# Side-chain replacements in a nanobody against a UPF0033 protein

The target is a UPF0033 domain-containing protein from Candidatus Marsarchaeota group 2, and the sequence used may be a single domain of it.

Target sequence: MPYSREVGRGVAVMSQESSGGVRVVDTRGMVCPYPSFEAARAFMQASSGEVIQLITDNEESARSSIPQLLERKGVEFKLEEKQGYWVITFRKP

The site is mostly helical. It offers nonpolar side chains such as Phe37, Met44 and Leu69 alongside the positively charged Arg41, Arg72 and Lys73. The binder is a nanobody that meets this surface with its three loops, CDR1, CDR2 and CDR3.

Starting nanobody: QVQLAESGGGLVQPGGSLRLSCSASGGSGGIISMGWYRQAPGKQRELVASILAFPPPLTNYADSVKGRFTISRDNVEKRVYLEMNNLKPEDTAVYYCNADSIDGEYWGQGTQVTVSS

In silico complex, binder last:
Amino acid sequence: MPYSREVGRGVAVMSQESSGGVRVVDTRGMVCPYPSFEAARAFMQASSGEVIQLITDNEESARSSIPQLLERKGVEFKLEEKQGYWVITFRKP
Amino acid sequence: QVQLAESGGGLVQPGGSLRLSCSASGGSGGIISMGWYRQAPGKQRELVASILAFPPPLTNYADSVKGRFTISRDNVEKRVYLEMNNLKPEDTAVYYCNADSIDGEYWGQGTQVTVSS
Repeated sequence: MPYSREVGRGVAVMSQESSGGVRVVDTRGMVCPYPSFEAARAFMQASSGEVIQLITDNEESARSSIPQLLERKGVEFKLEEKQGYWVITFRKP
Repeated sequence: QVQLAESGGGLVQPGGSLRLSCSASGGSGGIISMGWYRQAPGKQRELVASILAFPPPLTNYADSVKGRFTISRDNVEKRVYLEMNNLKPEDTAVYYCNADSIDGEYWGQGTQVTVSS
């Protein structure tokens, strides 16, 4: 499934052969602003290079609040829509 | 709109201590984190410390201040503090309060800290 951020730039593939681990943060059931708070907490806790997958069923958080937070931090991310929820994937710099 | 006000800067001798304070007013209910940045003449603004505005109040520090500076927040007020101990001449800078909110990023006017004999 295509993402807004291109896959394969410089032959890099997110989470493939990467070090730093993957941190999954499931916020389904939480209402605004709590998914954004959990995204910020995960970002602070993560080690450099660690990949975070934030899961939310709140559309405003997925499409607006969390993307804007990550953009202000200069962090690239992928947004994937699933059935009834979204996954936002980003890496701690 | 969030408005931030810093206080507590000043002139101190090396090895001394200062406590900075920052208060937030206005639409502060959406604040995700608050913190302190500093900018010395001719240098880029750099993060000093940050703290989450909700429990548990995770903190983050620049390597250059770890063990000497402590960020905290008031549980009752919309206020953060930076306790600065064992100050060094290289800590001389304008210190800015920062708030990262769900609707944007906000900055204070800055308070001068000067560490000099």

Residues are numbered sequentially along each chain, not by an antibody scheme. All structures and outcomes here are computed predictions, plausible but unconfirmed by measurement. Each trial makes replacements in the baseline, the best design so far, and is compared with it.

## Trial 1: I32V + S50V + L52Q

Problem: How does the starting design respond to these replacements in CDR1 and CDR2?

Solution: It ranks worse, and the baseline stays. Binder Ile32 lies against target Phe37 and Leu69, Leu52 against target Arg41 and Met44, and Ser50 grazes Met44. The variant has no reliable placement. Shortening one nonpolar side chain and making another polar may erode this packing.

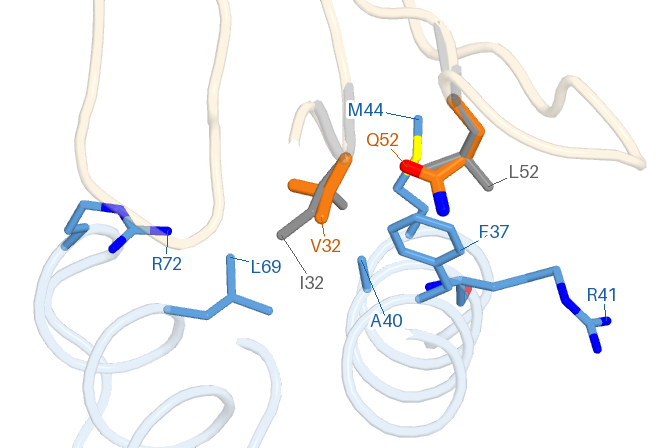
I32V and L52Q on the earlier pose near Phe37, Arg41, Met44 and Leu69, with old side chains gray, new ones orange and target residues blue. Each close-up shows one of several predicted models, with close polar atoms joined by dashes; the discussion ignores those that don't recur across predictions.

## Trial 2: I31T + D100E

Problem: What follows from a polar residue in CDR1 and a longer acid in CDR3?

Solution: The pair is predicted to strengthen binding and enters the baseline. Binder Glu100 keeps the aspartate's salt bridges to target Arg72 and Lys73, and its extra methylene may explain a new contact with target Leu69. Thr31, like isoleucine, only brushes target Phe37. Binder Leu58 and Asn60 gain contact with target Met44, while Ile32 loses Leu69.

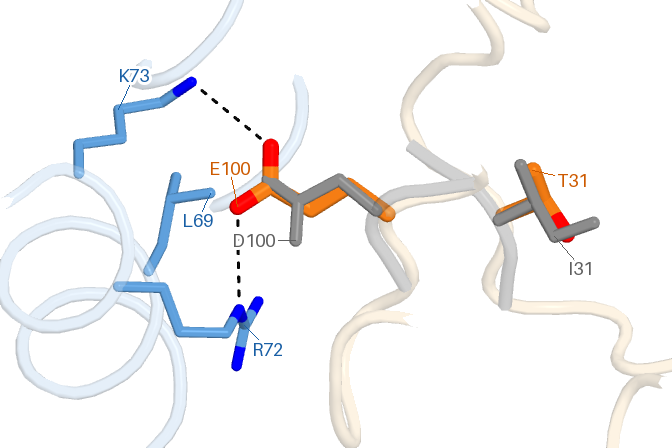
D100E and I31T, with target Leu69, Arg72 and Lys73.

## Trial 3: L58V + S101V + I102V

Problem: What do three valines do across CDR2 and CDR3?

Solution: The ranking is about the same, so none is kept. Binder Val58 still rests on target Met44 and Gln45. Position 101 keeps its hydrogen bond to target Arg72, which uses the backbone and needs no serine hydroxyl. Val102 trades isoleucine's packing against target Pro33 and Phe37 for lighter contacts, perhaps offset as binder Glu100 and Glu105 settle against Arg72.

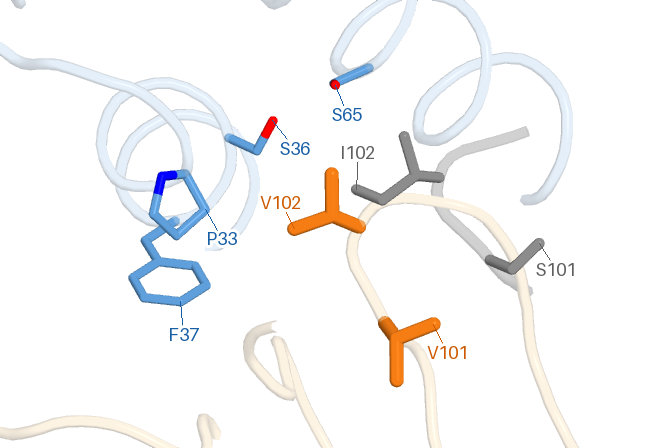
I102V and S101V, with target Pro33, Ser36, Phe37 and Ser65.

## Trial 4: G30A + P55V + G104R

Problem: What happens when two glycines and a proline are replaced?

Solution: The result is a large predicted loss, and the baseline stands. Binder Gly30 skims target Phe37, Gly104 skims target Arg72, and the Pro55 backbone hydrogen-bonds to target Arg41. The variant cannot be placed with confidence. Loop shapes may change, and the new arginine may repel Arg72.

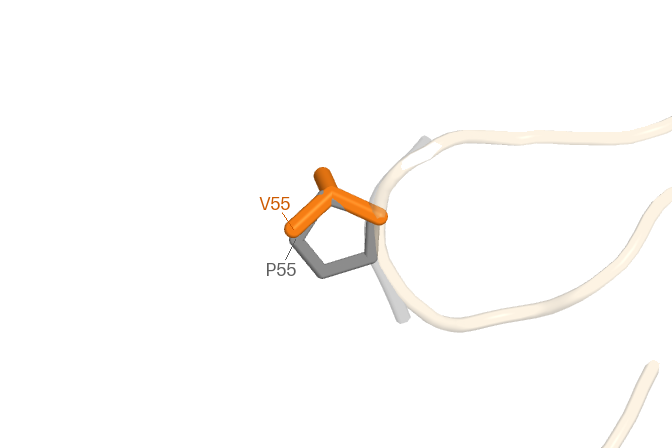
P55V, with no target residue near enough to draw.

## Trial 5: S50D + L58P

Problem: How do aspartate and proline fare in CDR2?

Solution: This variant is predicted to bind far worse and is dropped, with no dependable pose. Binder Ser50 and Leu58 both border target Met44, and Leu58 also covers target Gln45. A charge beside methionine could be costly, as could proline's constraint on the backbone.

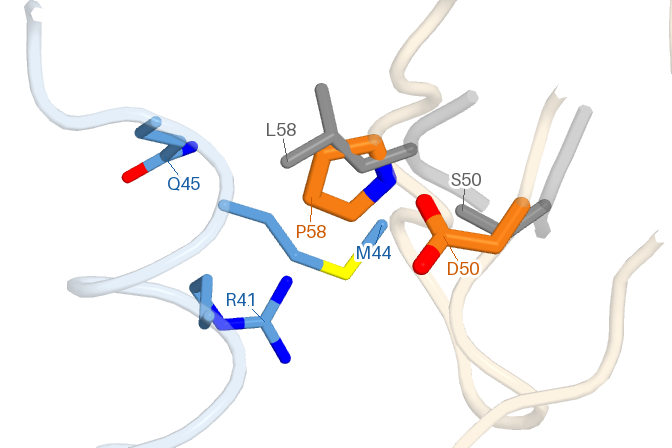
L58P and S50D, with target Arg41, Met44 and Gln45.

## Trial 6: F54Y + G104P

Problem: What is the effect of a hydroxyl at 54 and a rigid ring at 104?

Solution: The design ranks worse and is set aside. Binder Tyr54 retains phenylalanine's packing against target Phe37 and Arg41, adding hydrogen bonds to target Glu38 and the backbone of both Phe37 and Glu38. Pro104 remains peripheral, while binder Ile102 shifts from Phe37 toward target Ser36 and Ser65. The new bonds may not repay that shift or the cost of removing water from the hydroxyl.

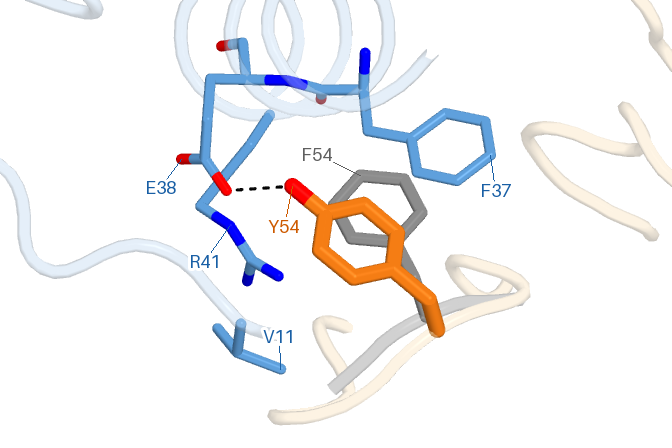
F54Y, with the old binder laid onto the new pose, near target Phe37, Glu38 and Arg41.

## Trial 7: P57V + D103H

Problem: What comes of replacing two residues at the margins of the interface?

Solution: Predicted binding is essentially unchanged, as is the baseline. Binder position 57 has no steady target contact as proline or valine, and His103, like aspartate, only grazes target Arg72. Binder Ile102 loses its packing against target Phe37 without an evident penalty.

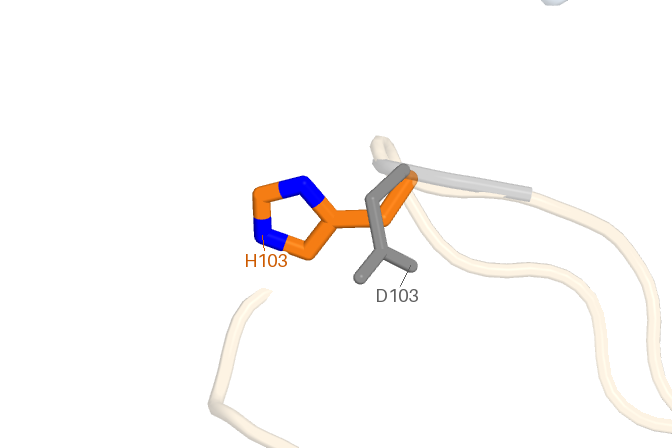
D103H, with no target residue within drawing range.

## Trial 8: L58K + G104S + E105D

Problem: How does lysine in CDR2 combine with two replacements in CDR3?

Solution: The set is predicted to weaken binding sharply and is discarded. Binder Gly104 and Glu105 make only faint contact with target Arg72, whereas Leu58 covers target Met44 and Gln45. The variant's position is uncertain. Lysine may be unwelcome beside the methionine and target Arg41, though losing the glycine could also matter.

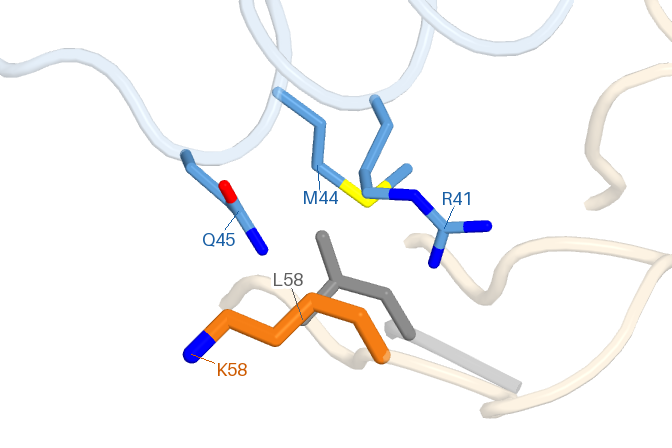
L58K, with target Arg41, Met44 and Gln45.

## Trial 9: G104E + E105I

Problem: What happens when the acid moves one place earlier and isoleucine takes its spot?

Solution: A predicted loss leaves the baseline in place. Binder Ile105 now leans on target Arg72, but Glu104 forms no salt bridge to it. Binder Ile102 leaves target Phe37 for Ser36 and Ser65 and adds a backbone hydrogen bond to Arg72, just as in trial 6. That repetition suggests Gly104 helps shape the loop.

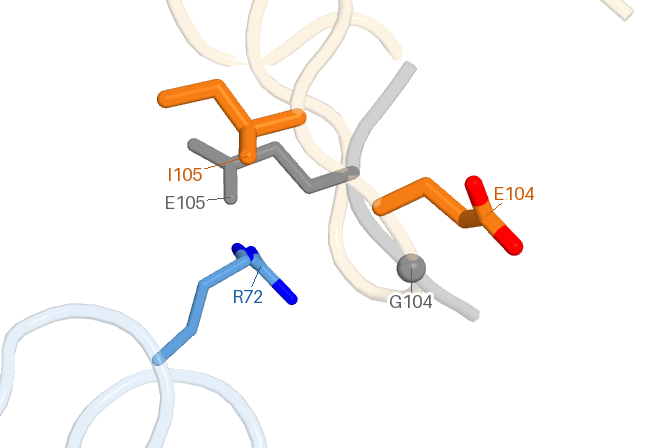
E105I and G104E, with target Arg72.

## Trial 10: F54Y + P55R

Problem: How does tyrosine at 54 perform beside an arginine?

Solution: It is predicted to bind worse, and neither replacement is kept. Binder Tyr54 contacts target Tyr34 and Phe37 and hydrogen-bonds to Glu38, but a backbone hydrogen bond replaces its packing against Arg41. Binder Arg55 preserves proline's backbone bond to target Arg41 while bringing a like charge nearby. Either the altered packing or the charge could be responsible.

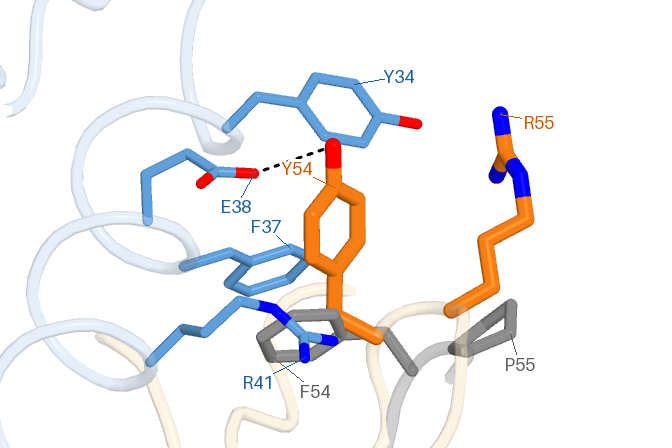
F54Y and P55R, with target Tyr34, Phe37, Glu38 and Arg41.

## Trial 11: F54W + E100K

Problem: What do a larger ring at 54 and a reversed charge at 100 do?

Solution: The variant ranks far worse and is not retained. No trustworthy pose emerges. Lysine cannot make binder Glu100's salt bridges and probably repels target Arg72 and Lys73. Tryptophan may also crowd the space that binder Phe54 fills against target Phe37 and Arg41.

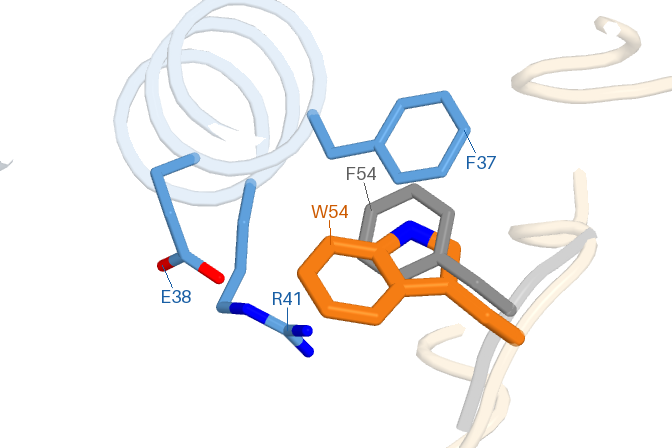
F54W on the earlier pose, with target Phe37, Glu38 and Arg41.

## Trial 12: S101V + I102V + D103H

Problem: How do these previously tried CDR3 replacements behave together?

Solution: They give a predicted gain and join the baseline. Where aspartate only grazed target Arg72, binder His103 hydrogen-bonds to target Glu60 and Gln68 and rests against Ser65. Val101 keeps the backbone bond to Arg72, Val102 makes lighter contacts than isoleucine, and binder Glu100 and Glu105 close against Arg72.

The valines in trial 3 and the histidine in trial 7, each with another replacement, were neutral. Perhaps the valines let the loop settle where histidine, able to donate and accept hydrogen bonds, can reach its partners.

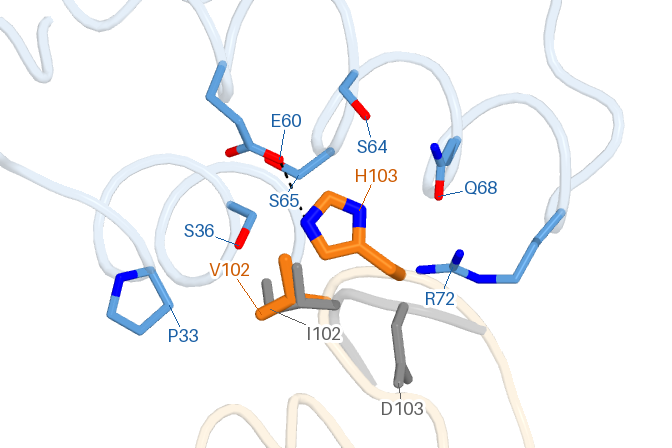
I102V and D103H, with target Pro33, Ser36, Glu60, Ser65, Gln68 and Arg72.

## Trial 13: L52N + V102T

Problem: What happens when two nonpolar residues become polar ones of similar size?

Solution: Binding is predicted to weaken greatly, so the baseline holds. Binder Leu52 lies against target Arg41 and Met44, and Val102 lightly meets target Pro33, Phe37 and their neighbours. With no credible pose, the cause is uncertain, but the new polar groups may be shielded from water without finding partners.

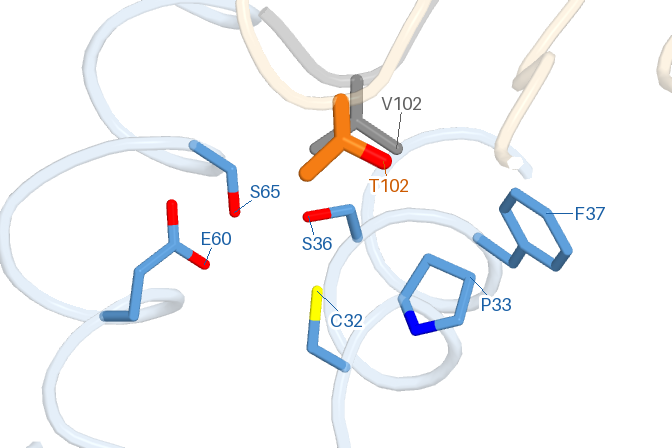
V102T, with target Pro33, Ser36, Phe37 and Ser65.

## Trial 14: E100D + V101S + H103D

Problem: What follows from restoring three starting residues in CDR3?

Solution: The design ranks far worse and is dropped. Binder Asp100 bridges to target Arg72 but loses Lys73, and Asp103 gives up histidine's contacts with target Glu60, Ser65 and Gln68. Ser101 keeps the backbone bond, while binder Glu105 loses its packing against Arg72. Shorter reach at 100 and an acid that Glu60 would repel are plausible causes.

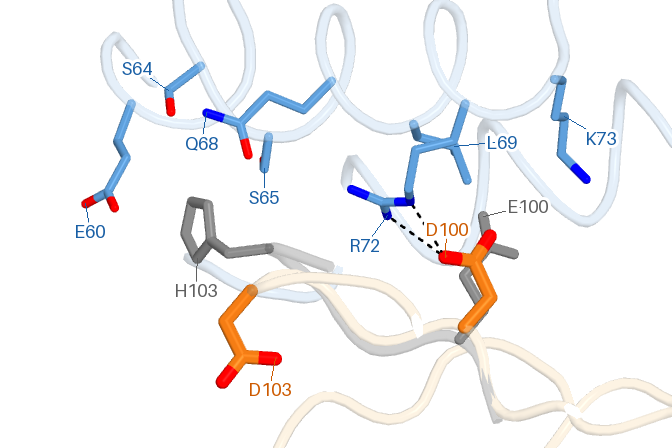
E100D and H103D, with target Glu60, Ser65, Gln68, Arg72 and Lys73.

## Trial 15: T31L + P55G

Problem: How does the binder take leucine in CDR1 and glycine in CDR2?

Solution: It is predicted to bind better, and both replacements enter the baseline. Binder Leu31 lacks even threonine's faint contact with target Phe37. Positions 55 and 56 lose their backbone hydrogen bonds to target Arg41, Pro56 loses its packing there, and binder Leu52 trades target Met44 for Ala40. These contacts do not explain the gain, though glycine might relax the proline-rich loop.

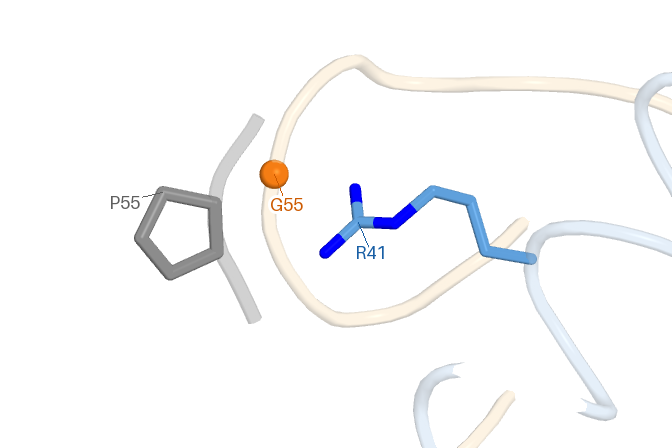
P55G, with target Arg41.

## Trial 16: F54Y + P56R + E105I

Problem: What do tyrosine, arginine and isoleucine do in this baseline?

Solution: They bring a large predicted loss and are not carried forward. Binder Tyr54 keeps its packing and hydrogen-bonds to the backbone of target Phe37. Arg56, like proline, only skims target Arg41, and Ile105 takes glutamate's place against target Arg72. The contacts alone offer no explanation, but adding a positive charge and removing a negative one may suit this basic surface poorly.

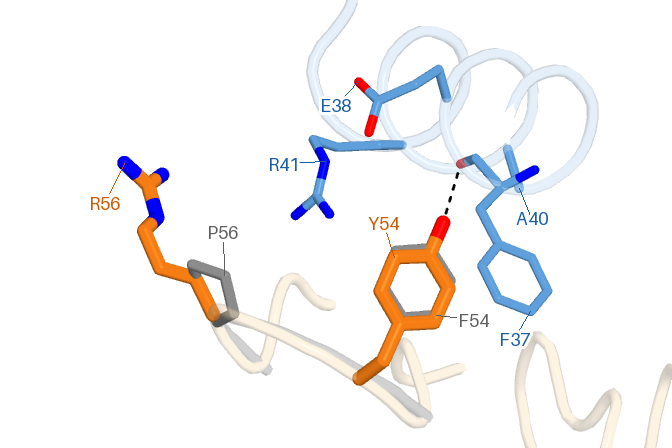
F54Y and P56R, with target Phe37, Glu38, Ala40 and Arg41.

## Trial 17: G30N + I32T + L58W

Problem: What is the effect of a more polar CDR1 and a bulky ring at 58?

Solution: There is no clear predicted gain or loss, and the baseline stays. Binder Trp58 covers target Met44 and Gln45 as leucine does, suggesting room to spare. Thr32 keeps target Phe37 and adds Ala40, while Asn30, like glycine, only brushes Phe37. Elsewhere, binder Asn60 gains a hydrogen bond to target Lys92, and Glu100 loses its packing against target Arg72.

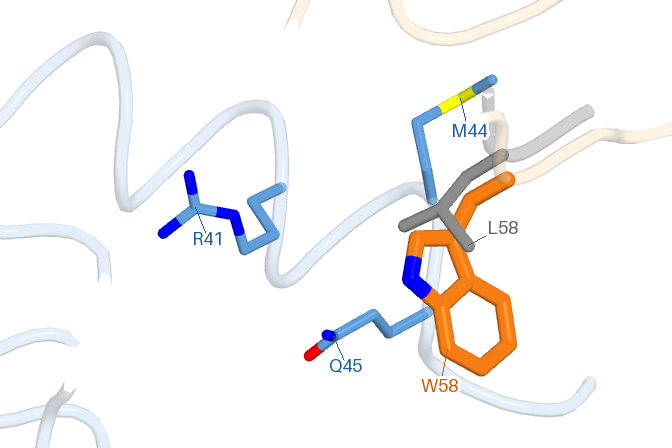
L58W, with target Arg41, Met44 and Gln45.

## Trial 18: A53M + L58V

Problem: What happens when position 53 grows and position 58 shrinks?

Solution: The variant ranks about level with the baseline, which is retained. Binder position 53 has no steady target contact as alanine or methionine. Val58 preserves the contacts with target Met44 and Gln45, and binder Leu52 regains Met44. A smaller nonpolar side chain seems sufficient at 58.

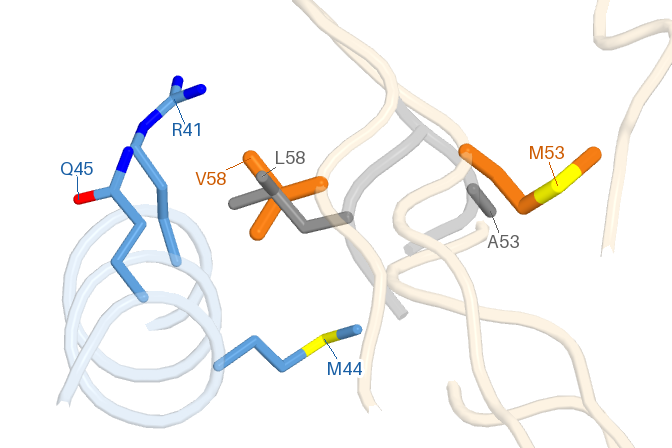
L58V and A53M, with target Arg41, Met44 and Gln45.

## Trial 19: G30R + I32P

Problem: How do arginine and proline fare in CDR1?

Solution: This pair is predicted to bind far worse and is discarded. Binder Ile32 rests on target Phe37, with Gly30 at its edge, and the variant finds no convincing placement. Since these positions accept asparagine and threonine in trial 17, backbone distortion from proline or the bulk and charge of arginine are likely causes.

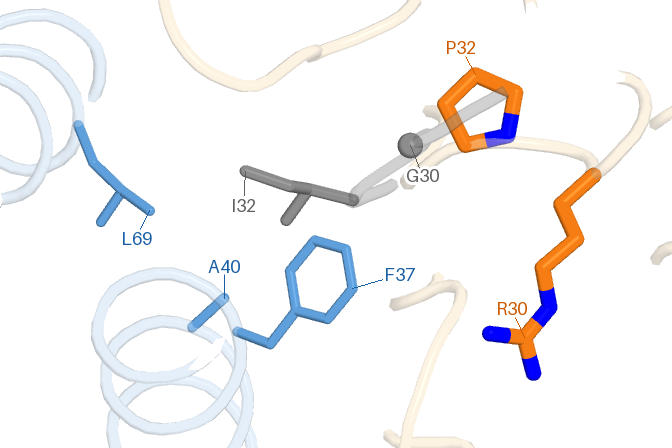
G30R and I32P on the earlier pose, with target Phe37, Ala40 and Leu69.

## The final design

The best design comes from trial 15 and carries I31L + P55G + D100E + S101V + I102V + D103H. It ranks far better than the start, and its predicted interface is moderately confident.

Final nanobody: QVQLAESGGGLVQPGGSLRLSCSASGGSGGLISMGWYRQAPGKQRELVASILAFGPPLTNYADSVKGRFTISRDNVEKRVYLEMNNLKPEDTAVYYCNAEVVHGEYWGQGTQVTVSS

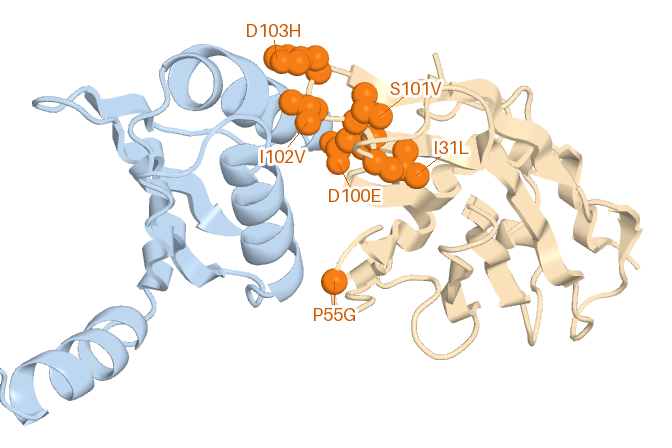
The whole final complex, with the target pale blue, the binder pale orange and side chains that differ from the start as orange spheres.

## What this target wants

Because replacements always come in groups, preferences at single positions are inferences.

In CDR3, the predictions favor glutamate at binder position 100, long enough to bridge target Arg72 and Lys73. They also favor histidine at 103, facing target Glu60 and Ser65, when valines precede it at 101 and 102. The backbone of 101 and the side chain of Glu105 add contacts with Arg72.

Along the helix running from target Phe37 to Gln45, they favor mostly nonpolar cover. Binder Ile32 meets Phe37, though threonine is tolerated. Leu52 meets Ala40 and Arg41, and Phe54 meets Phe37 and Arg41. Position 58 covers Met44 and Gln45 as leucine, valine or tryptophan, with framework Asn60 also against Met44.

The predictions argue against new positive charges near this basic site, prolines at binder positions 32 and 58, and polar residues at 52. Every variant that replaces Phe54 or Gly104 also ranks worse, even when it adds hydrogen bonds.